# Mutating a minibinder against NAD kinase

The target is NAD kinase from Flavobacteriales.

Target sequence: MKAAIYTQKNDLDTFLYLSRFVSELEKRGVKSILYEKMANAMEFSNIFETFTNKSDLQEKGVDLFFTFGGDGTIVNSLLYVQDSEIPVVGVNTGRLGFLASFTKEEIFLELDDIIKGNVKISKRSVIEVVSPREGMFFPYALNDVSISRKETTAMITVDSYINDEFLNIFWGDGLIISTPTGSTAYSLSCGGPIIEPNNNNFVITPIAPHNLNVRPLIVNDDVEIRLRIKSRVPEYSISLDSRLFHLETGVEVHIRKAPFEISLIHPNNLSFYETIRQKLLWGNDKRN

Starting binder sequence: SSELDRQIRELERLAKRLKKRIKRLQRSGDDSDEKKKEIRRLMRELFLTMIELNRVRAKKEKQQ

In silico complex, binder last:
């Protein structure tokens, strides 16, 4: 069995912890394969196997993908795991995340069950930008795809169509198309609802709209969404999770559910509602 | 007593020295490429030292 080790952190405490984690895998007969940038930073390429992409993970027989960091580290794991169906295990290195839900100590209590496959897998839908693809190395997002103005002084107009039927003209700073996973990210800060991850929908959330009476809209995730952007400036921005691209004004964006999902392993004793209480402080509000 | 106990103590001393040296370099405020390379080299040695330490500790536990 092989496990991938992925972190974007480069601090001493994280590396000391990872040395312990690698040792615990070794005790259980599990080989570690390290993210190449992490291994290169440590000059480990002659000592540990490394990965840089999905092909490396598949060809080298990786069975599990461990992340060490926050929810953003799991979102970035999409770039490597893609459609491979390799389960992702998120270990937080600080506070609890919606995705990075194992603590650094609790993971060792469940590690044998994870290795044996005695786990609950949460399937997470992914958004695909079908077109344009030019300049997009990886046209998928776990949280959201957002359209925004490139310059702060010029608003944009987003003519929106669902299954070729006109929906609305959104006028303002932009528009977010979010998965249920992404409903606790950018969409939430723009007034969108929290959605349980096991739902099959998208949330269309306006960014600082000038239109009166616009609201976030939940639609089935089996739709085709087309966005036609109008602006006084020659370019607008599109963001896939945290990856930013610029498109020429007039280029249409076509969005749908990706043909693959991400498999996420969760702790047996942590519910989505408990995560809401801990991260959003629900149930701790004392009034009067 | 055993050779494993001696190995554990030596690895623990080495890890402590490596941690101290890394922390000293990190506090110095110099952000040169040479300093960054030295910190990486020391972190590599520390990581490998901790792996070996854990292997020797595991051998000792099996002998008990």
């Amino acid at each position: 069995m092989k496990a991938a080790i992925y972190t974007q952190k480069n601090d001493l405490d994280t590396f000391l912890y990872l040395s312990r984690f690698v040792s615990e895998l070794e005790k259980r007969g599990v080989k570690s394969i390290l993210y190449e940038k992490m291994a290169n930073a440590m000059e480990f390429s002659n000592i540990f196997e490394t990965f840089t992409n999905k092909s490396d993970l598949q060809e080298k027989g990786v069975d599990l993908f461990f992340t060490f960091g926050g929810d953003g580290t799991i979102v970035n794991s999409l770039l490597y795991v893609q459609d491979s169906e390799i389960p992702v295990v998120g270990v937080n290195t600080g506070r609890l995340g919606f995705l990075a839900s194992f603590t650094k100590e609790e993971i060792f209590l469940e590690l044998d069950d994870i290795i044996k496959g005695n786990v609950k897998i949460s399937k997470r839908s992914v958004i695909e930008v079908v077109s344009p693809r030019e300049g997009m190395f990886f046209p998928y997002a776990l949280n959201d795809v957002s359209i925004s103005r490139k310059e702060t002084t010029a608003m944009i107009t987003v003519d929106s169509y669902i299954n070729d039927e006109f929906l609305n003209i959104f006028w303002g700073d932009g528009l977010i198309i979010s998965t249920p996973t992404g409903s606790t990210a950018y969409s939430l800060s723009c007034g969108g609802p929290i959605i349980e991850p096991n739902n099959n929908n998208f949330v269309i959330t306006p960014i600082a709209p000038h239109n009166l009476n616009v609201r976030p809209l939940i639609v089935n995730d089996d739709v085709e969404i087309r966005l036609r952007i109008k602006s006084r400036v020659p370019e607008y921005s599109i963001s896939l999770d945290s990856r930013l691209f610029h498109l020429e004004t007039g280029v249409e964006v076509h969005i749908r559910k990706a043909p693959f999902e991400i498999s996420l392993i969760h702790p047996n004793n942590l519910s989505f509602y408990e995560t809401i209480r801990q991260k959003l402080l629900w149930g701790n509000d004392k009034r009067n | 007593s055993s050779e494993l106990d001696r190995q554990i103590r030596e690895l623990e001393r080495l890890a402590k020295r490596l941690k101290k040296r890394i922390k000293r370099l990190q506090r110095s405020g110099d952000d040169s490429d040479e300093k960054k390379k030295e910190i990486r080299r020391l972190m590599r040695e520390l990581f490998l030292t901790m792996i070996e330490l854990n292997r020797v500790r595991a051998k000792k536990e099996k002998q008990q």

All structures and effects on binding described here are computed rather than measured, so they may be mistaken.

## Trial 1: F47L and A58S

Both mutations lie in the binder's second helix. F47 rests against the target's F15, L18, S19, F44 and F48, while A58 only grazes target K27. Predicted affinity is far lower, and the starting sequence remains the working design.

The variant has no reliably modelled position on the target. Leucine may be too small to replace a ring in this largely aromatic patch, although A58S could also contribute.

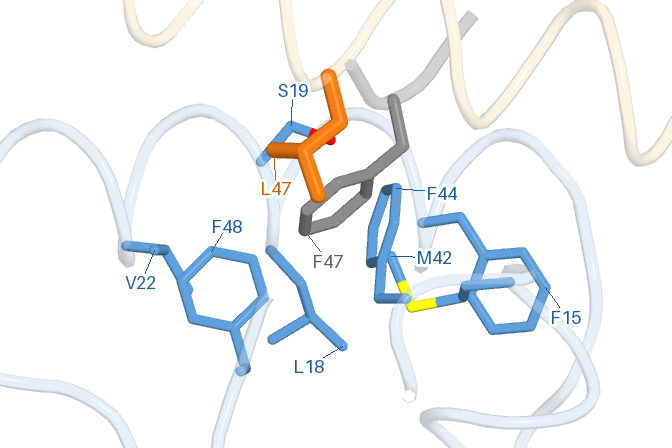
F47L near target F15, L18, F44 and F48, with the old side chain gray, the new one orange and target residues blue. Dashes in these pictures mark polar contacts in a single prediction; the description keeps to bonds found in a majority of the models.

## Trial 2: K19I

K19, in the binder's first helix, lies against target L16. Replacing it with isoleucine is predicted to improve binding, so the variant becomes the working design.

I19 touches the same leucine. A branched hydrocarbon probably makes a better partner for that nonpolar side chain than a flexible, charged lysine.

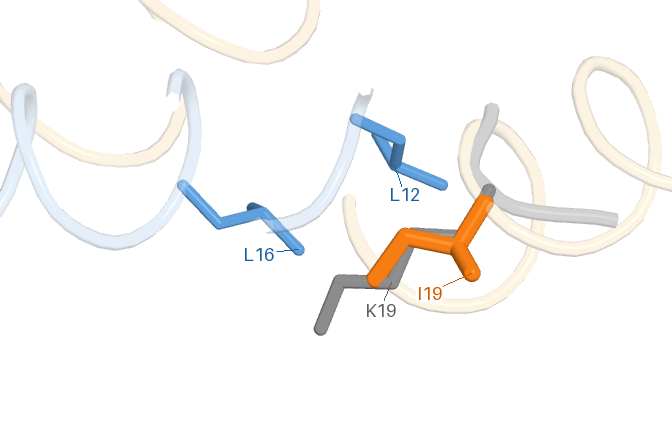
K19I beside target L12 and L16.

## Trial 3: K20A, R40F and Q63A

In the binder's second helix, R40 touches target A41. Neither K20 in the first helix nor Q63 near the chain's end makes a lasting contact. Predicted affinity is higher, and all three mutations are kept.

F40 now leans on target M42, while both alanines stay clear of the target. An aromatic ring against methionine is a plausible source of the gain, but the three changes are not tested separately.

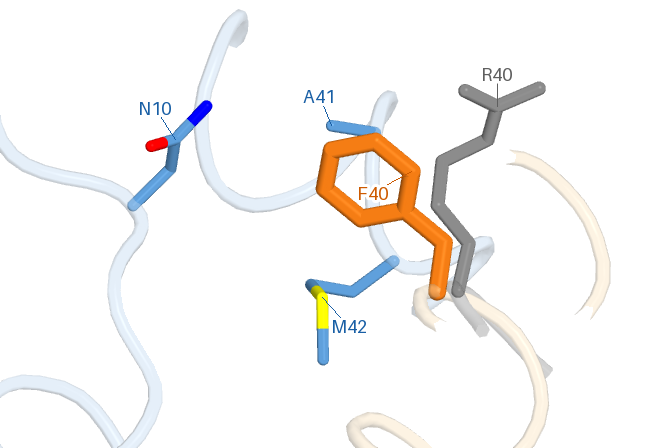
R40F with target N10, A41 and M42.

## Trial 4: M43I, L46A and A58D

Along the binder's second helix, M43 touches target F15 and M42, L46 touches target L16, and A58 has no regular partner. Together the mutations are predicted to improve binding, and they join the working design.

I43 keeps both contacts and adds target L12, A46 loses touch with L16, and D58 reaches target K27. Isoleucine may fit the nonpolar surface more snugly, and aspartate may benefit from the nearby positive charge, though no salt bridge is modelled. Their individual shares are unknown.

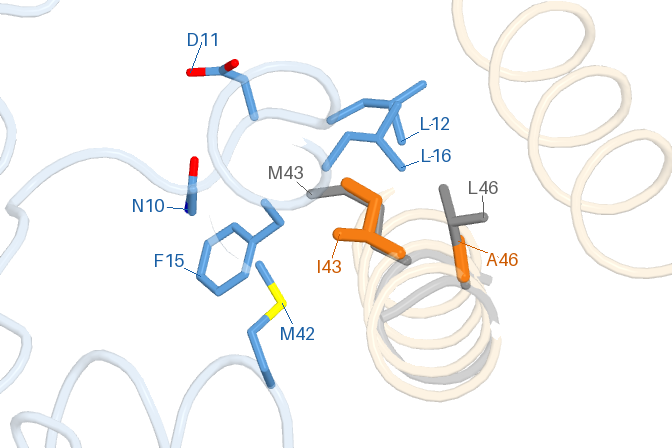
M43I and L46A near target L12, F15, L16 and M42.

## Trial 5: R44Q, L48A and R55I

Binder R44 lies along target M42, E43 and F44, hydrogen bonding to the backbone of the first two. Binder L48 touches target F44 and I47, and R55 forms a salt bridge with target E26. This combination is predicted to impair binding severely and is discarded.

No dependable complex emerges. Shortening two side chains and removing the charge opposite E26 may weaken several attachment points at once.

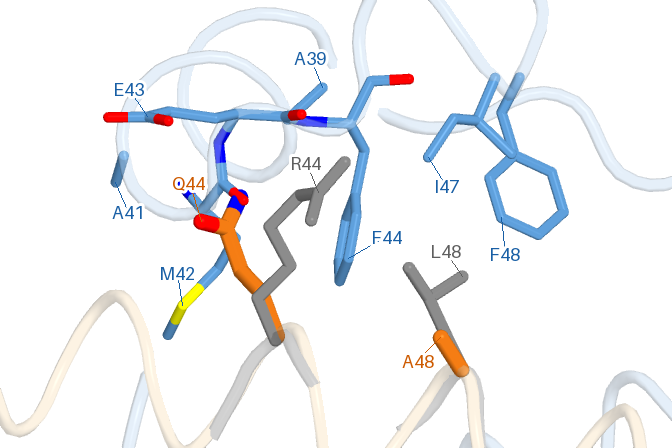
R44Q and L48A, overlaid on the working design's pose, near target M42, E43, F44 and I47.

## Trial 6: F47Y

This mutation adds a hydroxyl to the binder ring that sits among target F15, L18, S19, F44 and F48. Predicted affinity is much lower, so F47 stays.

The binder can no longer be placed with confidence, and here a single change is responsible. The hydroxyl probably crowds the site or is buried without a hydrogen-bond partner. Together with trial 1, this suggests a preference for a large, wholly nonpolar ring.

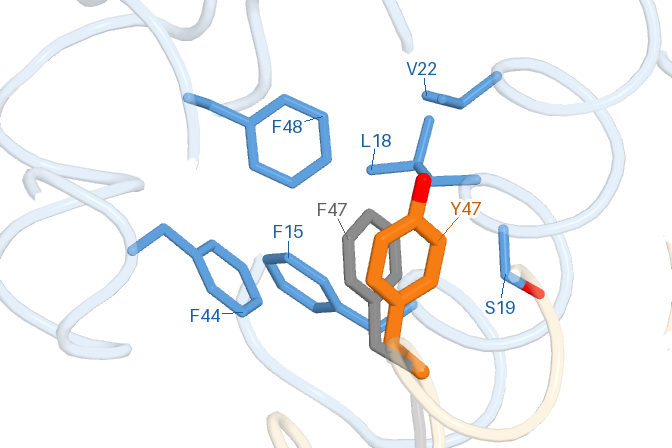
F47Y, overlaid on the working design's pose, among target F15, L18, S19, F44 and F48.

## Trial 7: I43H, F47Q and D58T

Binder I43 contacts target L12, F15 and M42, F47 occupies the neighbouring aromatic patch, and D58 touches target K27. The set is predicted to impair binding greatly, leaving the working design as it is.

The modelled arrangement is too uncertain to assign contacts. Histidine and glutamine both bring polar groups to a greasy surface, which likely makes burial costly, and threonine removes the charge near K27.

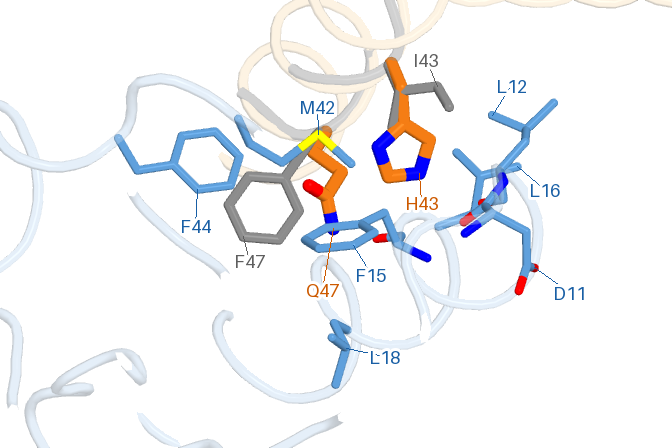
F47Q and I43H, overlaid on the working design's pose, near target L12, F15, L18 and M42.

## Trial 8: K23R and R44Y

K23, in the binder's first helix, touches target L12. Binder R44 runs along the target's M42, E43 and F44, making its two backbone hydrogen bonds. With both replaced, predicted affinity is higher, and this variant is the new working design.

R23 keeps L12 and adds a salt bridge to target D13. Y44 gives up the hydrogen bonds and settles against target L34, M38, A39 and F44. Other binder residues adjust: I19 gains target L12, F40 exchanges target M42 for F15 and M38, and F47 loses target F44. The new charge pair, the broader nonpolar packing or both could explain the gain.

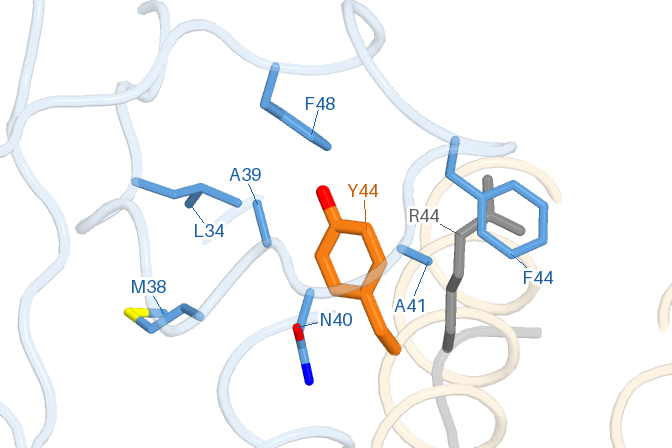
R44Y against target L34, M38, A39 and F44.

## Trial 9: E45K

Binder E45, in the second helix, touches target F44. Reversing its charge leaves predicted affinity essentially unchanged, and the working design retains glutamate.

K45 makes the same contact. The ring probably meets the hydrocarbon stretch that both side chains share, making the terminal charge unimportant.

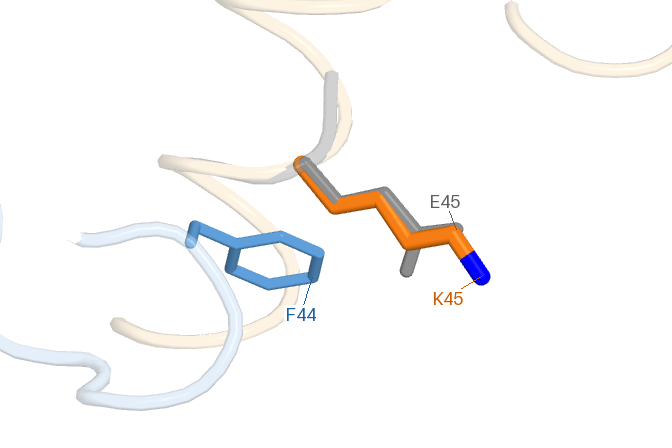
E45K beside target F44.

## Trial 10: F40L, I43V and F47Y

In the working design, F40 touches target N10, F15 and M38, and I43 touches target D11, L12 and F15. Binder F47 now contacts target F15, L18, S19, V22, L34 and F48. Predicted affinity is far lower for the triple mutant, which is set aside.

It finds no convincing placement. F47Y alone had this effect in trial 6, so little can be learned about the smaller side chains at 40 and 43.

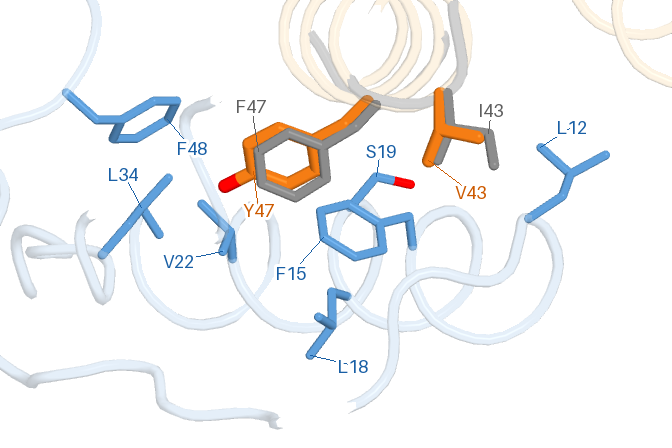
F47Y and I43V, overlaid on the working design's pose, near target L12, F15, L18 and F48.

## Trial 11: I22V, Y44F and F47Y

I22, in the binder's first helix, touches target L12. Binder Y44 meets target L34, M38, A39 and F44, next to the patch holding F47. These mutations are predicted to impair binding sharply, and none is kept.

Again the complex is poorly defined. The hydroxyl at 47 is the likeliest cause, and it masks any effect of trimming I22 or removing the hydroxyl at 44.

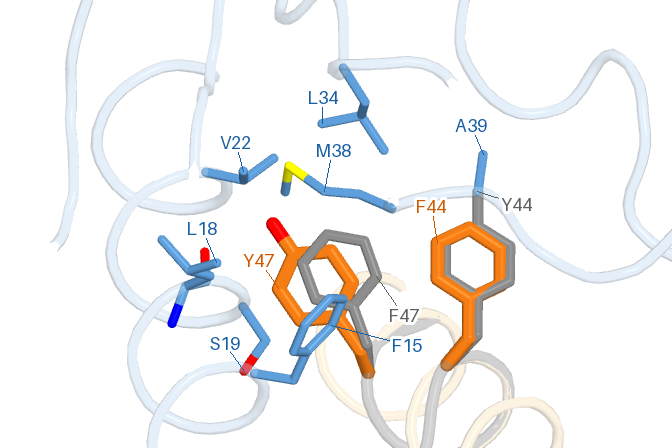
F47Y and Y44F, overlaid on the working design's pose, near target F15, L18, L34 and M38.

## Trial 12: F40T, I43D and Y44K

Binder F40 and I43 share target F15, with F40 and Y44 both touching target M38. Making all three polar or charged gives much lower predicted affinity, so the working design stands.

T40 only brushes target A41, and D43 retains just F15. K44 lies along target M42, E43 and F44, forming a backbone hydrogen bond and a salt bridge with E43. Meanwhile binder R41 loses its own bridge to E43, binder E45 loses target F44, and F47 loses target V22. The new polar bonds apparently cannot repay the lost packing.

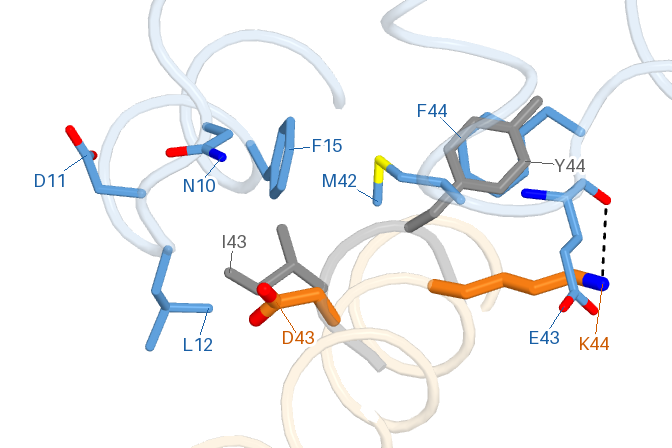
Y44K and I43D near target F15, M42, E43 and F44.

## Trial 13: F40V, Y44F and N54G

Binder F40 and Y44 cover the region around target M38, while N54, farther along the second helix, hydrogen bonds to target S23. The changes are predicted to impair binding substantially and are not carried forward.

V40 barely reaches target N10, and G54 has no steady contact. Binder F44 still packs against target F15, M38, A39, N40 and F44, but binder R41 and E45 lose their partners. The missing ring at 40 and hydrogen bond at 54 are plausible causes, and glycine may also loosen the helix. The role of Y44F remains unresolved.

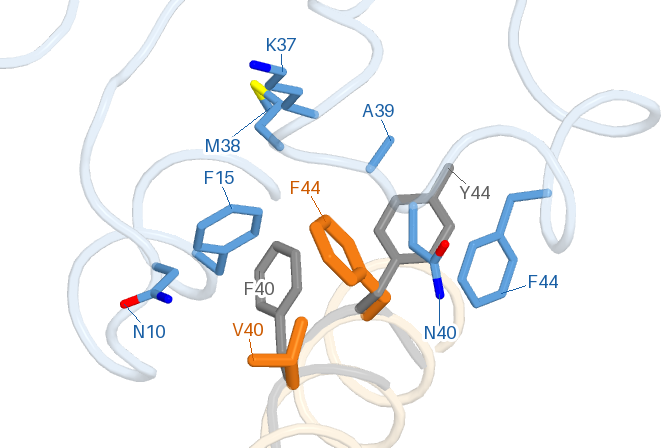
Y44F and F40V near target N10, F15, M38 and F44.

## Trial 14: R41M, F47Y and R55Q

Binder R41 and R55 form salt bridges with target E43 and E26, respectively, on either side of F47 in its nonpolar site. Predicted affinity is far lower, and the working design is unchanged.

No trustworthy pose is found. Losing both charge pairs could matter, but F47Y may account for the result by itself.

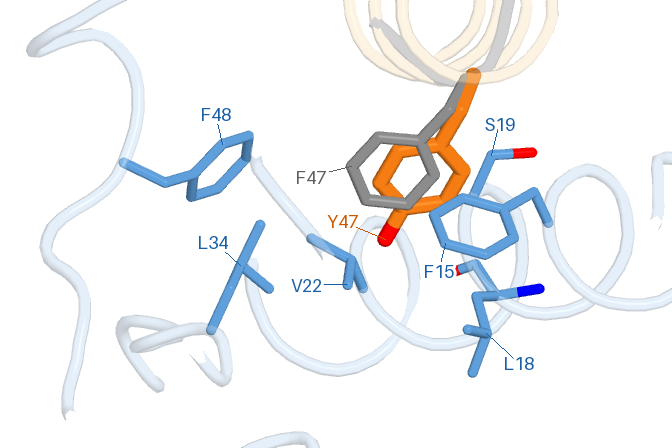
F47Y, overlaid on the working design's pose, among target F15, L18, V22, L34 and F48.

## Trial 15: R55N

This time only binder R55, the salt-bridge partner of target E26, is replaced. The mutation is predicted to impair binding markedly, so arginine stays.

N55 hardly touches E26. Farther away, binder I19 loses target L12, and F40 loses target F15 and M38. A long, positive side chain probably anchors this end of the helix and steadies the whole interface, consistent with the isoleucine and glutamine variants in trials 5 and 14.

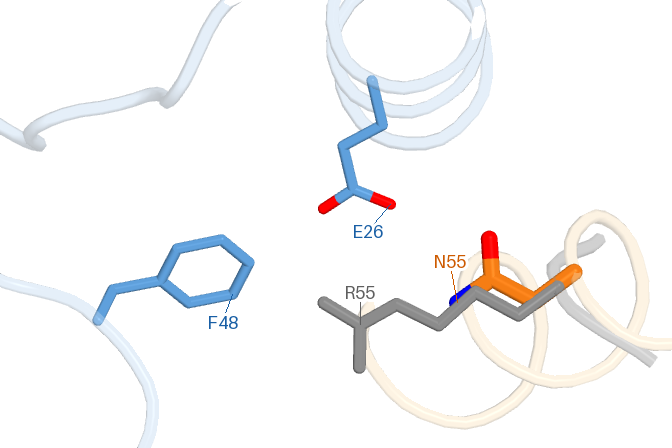
R55N near target E26 and F48.

## The final design

The best design comes from trial 8 and carries K19I, K20A, K23R, R40F, M43I, R44Y, L46A, A58D and Q63A. Its interface is confidently modelled, and its predicted affinity is far higher than that of the starting binder.

Final binder sequence: SSELDRQIRELERLAKRLIARIRRLQRSGDDSDEKKKEIFRLIYEAFLTMIELNRVRDKKEKAQ

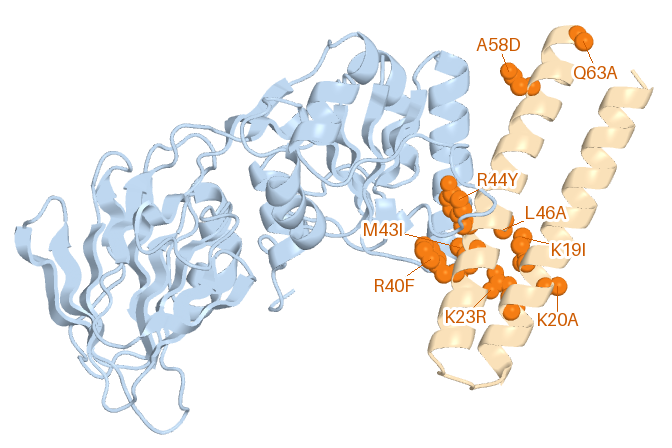
The final complex, with the target pale blue, the binder pale orange and side chains that differ from the start shown as orange spheres.

## What this target wants from a binder

The predictions favor a nonpolar core centred on phenylalanine at binder position 47, against target F15, L18, V22, L34 and F48. They also favor isoleucine at 19 against target L12 and L16. Aromatic rings at 40 and 44 and isoleucine at 43 extend the packing, though their support comes from combined mutations. Binder I22, L48 and I51 complete this surface.

Around the core, the best evidence is for arginine at binder position 55, opposite target E26. Binder R23 and R41 pair with target D13 and E43, and N54 bonds to target S23, but none is tested alone. Position 45 accepts either glutamate or lysine.

Above all, the predictions argue against adding a hydroxyl at 47 or replacing R55 with a short, neutral residue. Less directly, they discourage shrinking the rings at 40 and 47 or making positions 40, 43 and 44 polar together.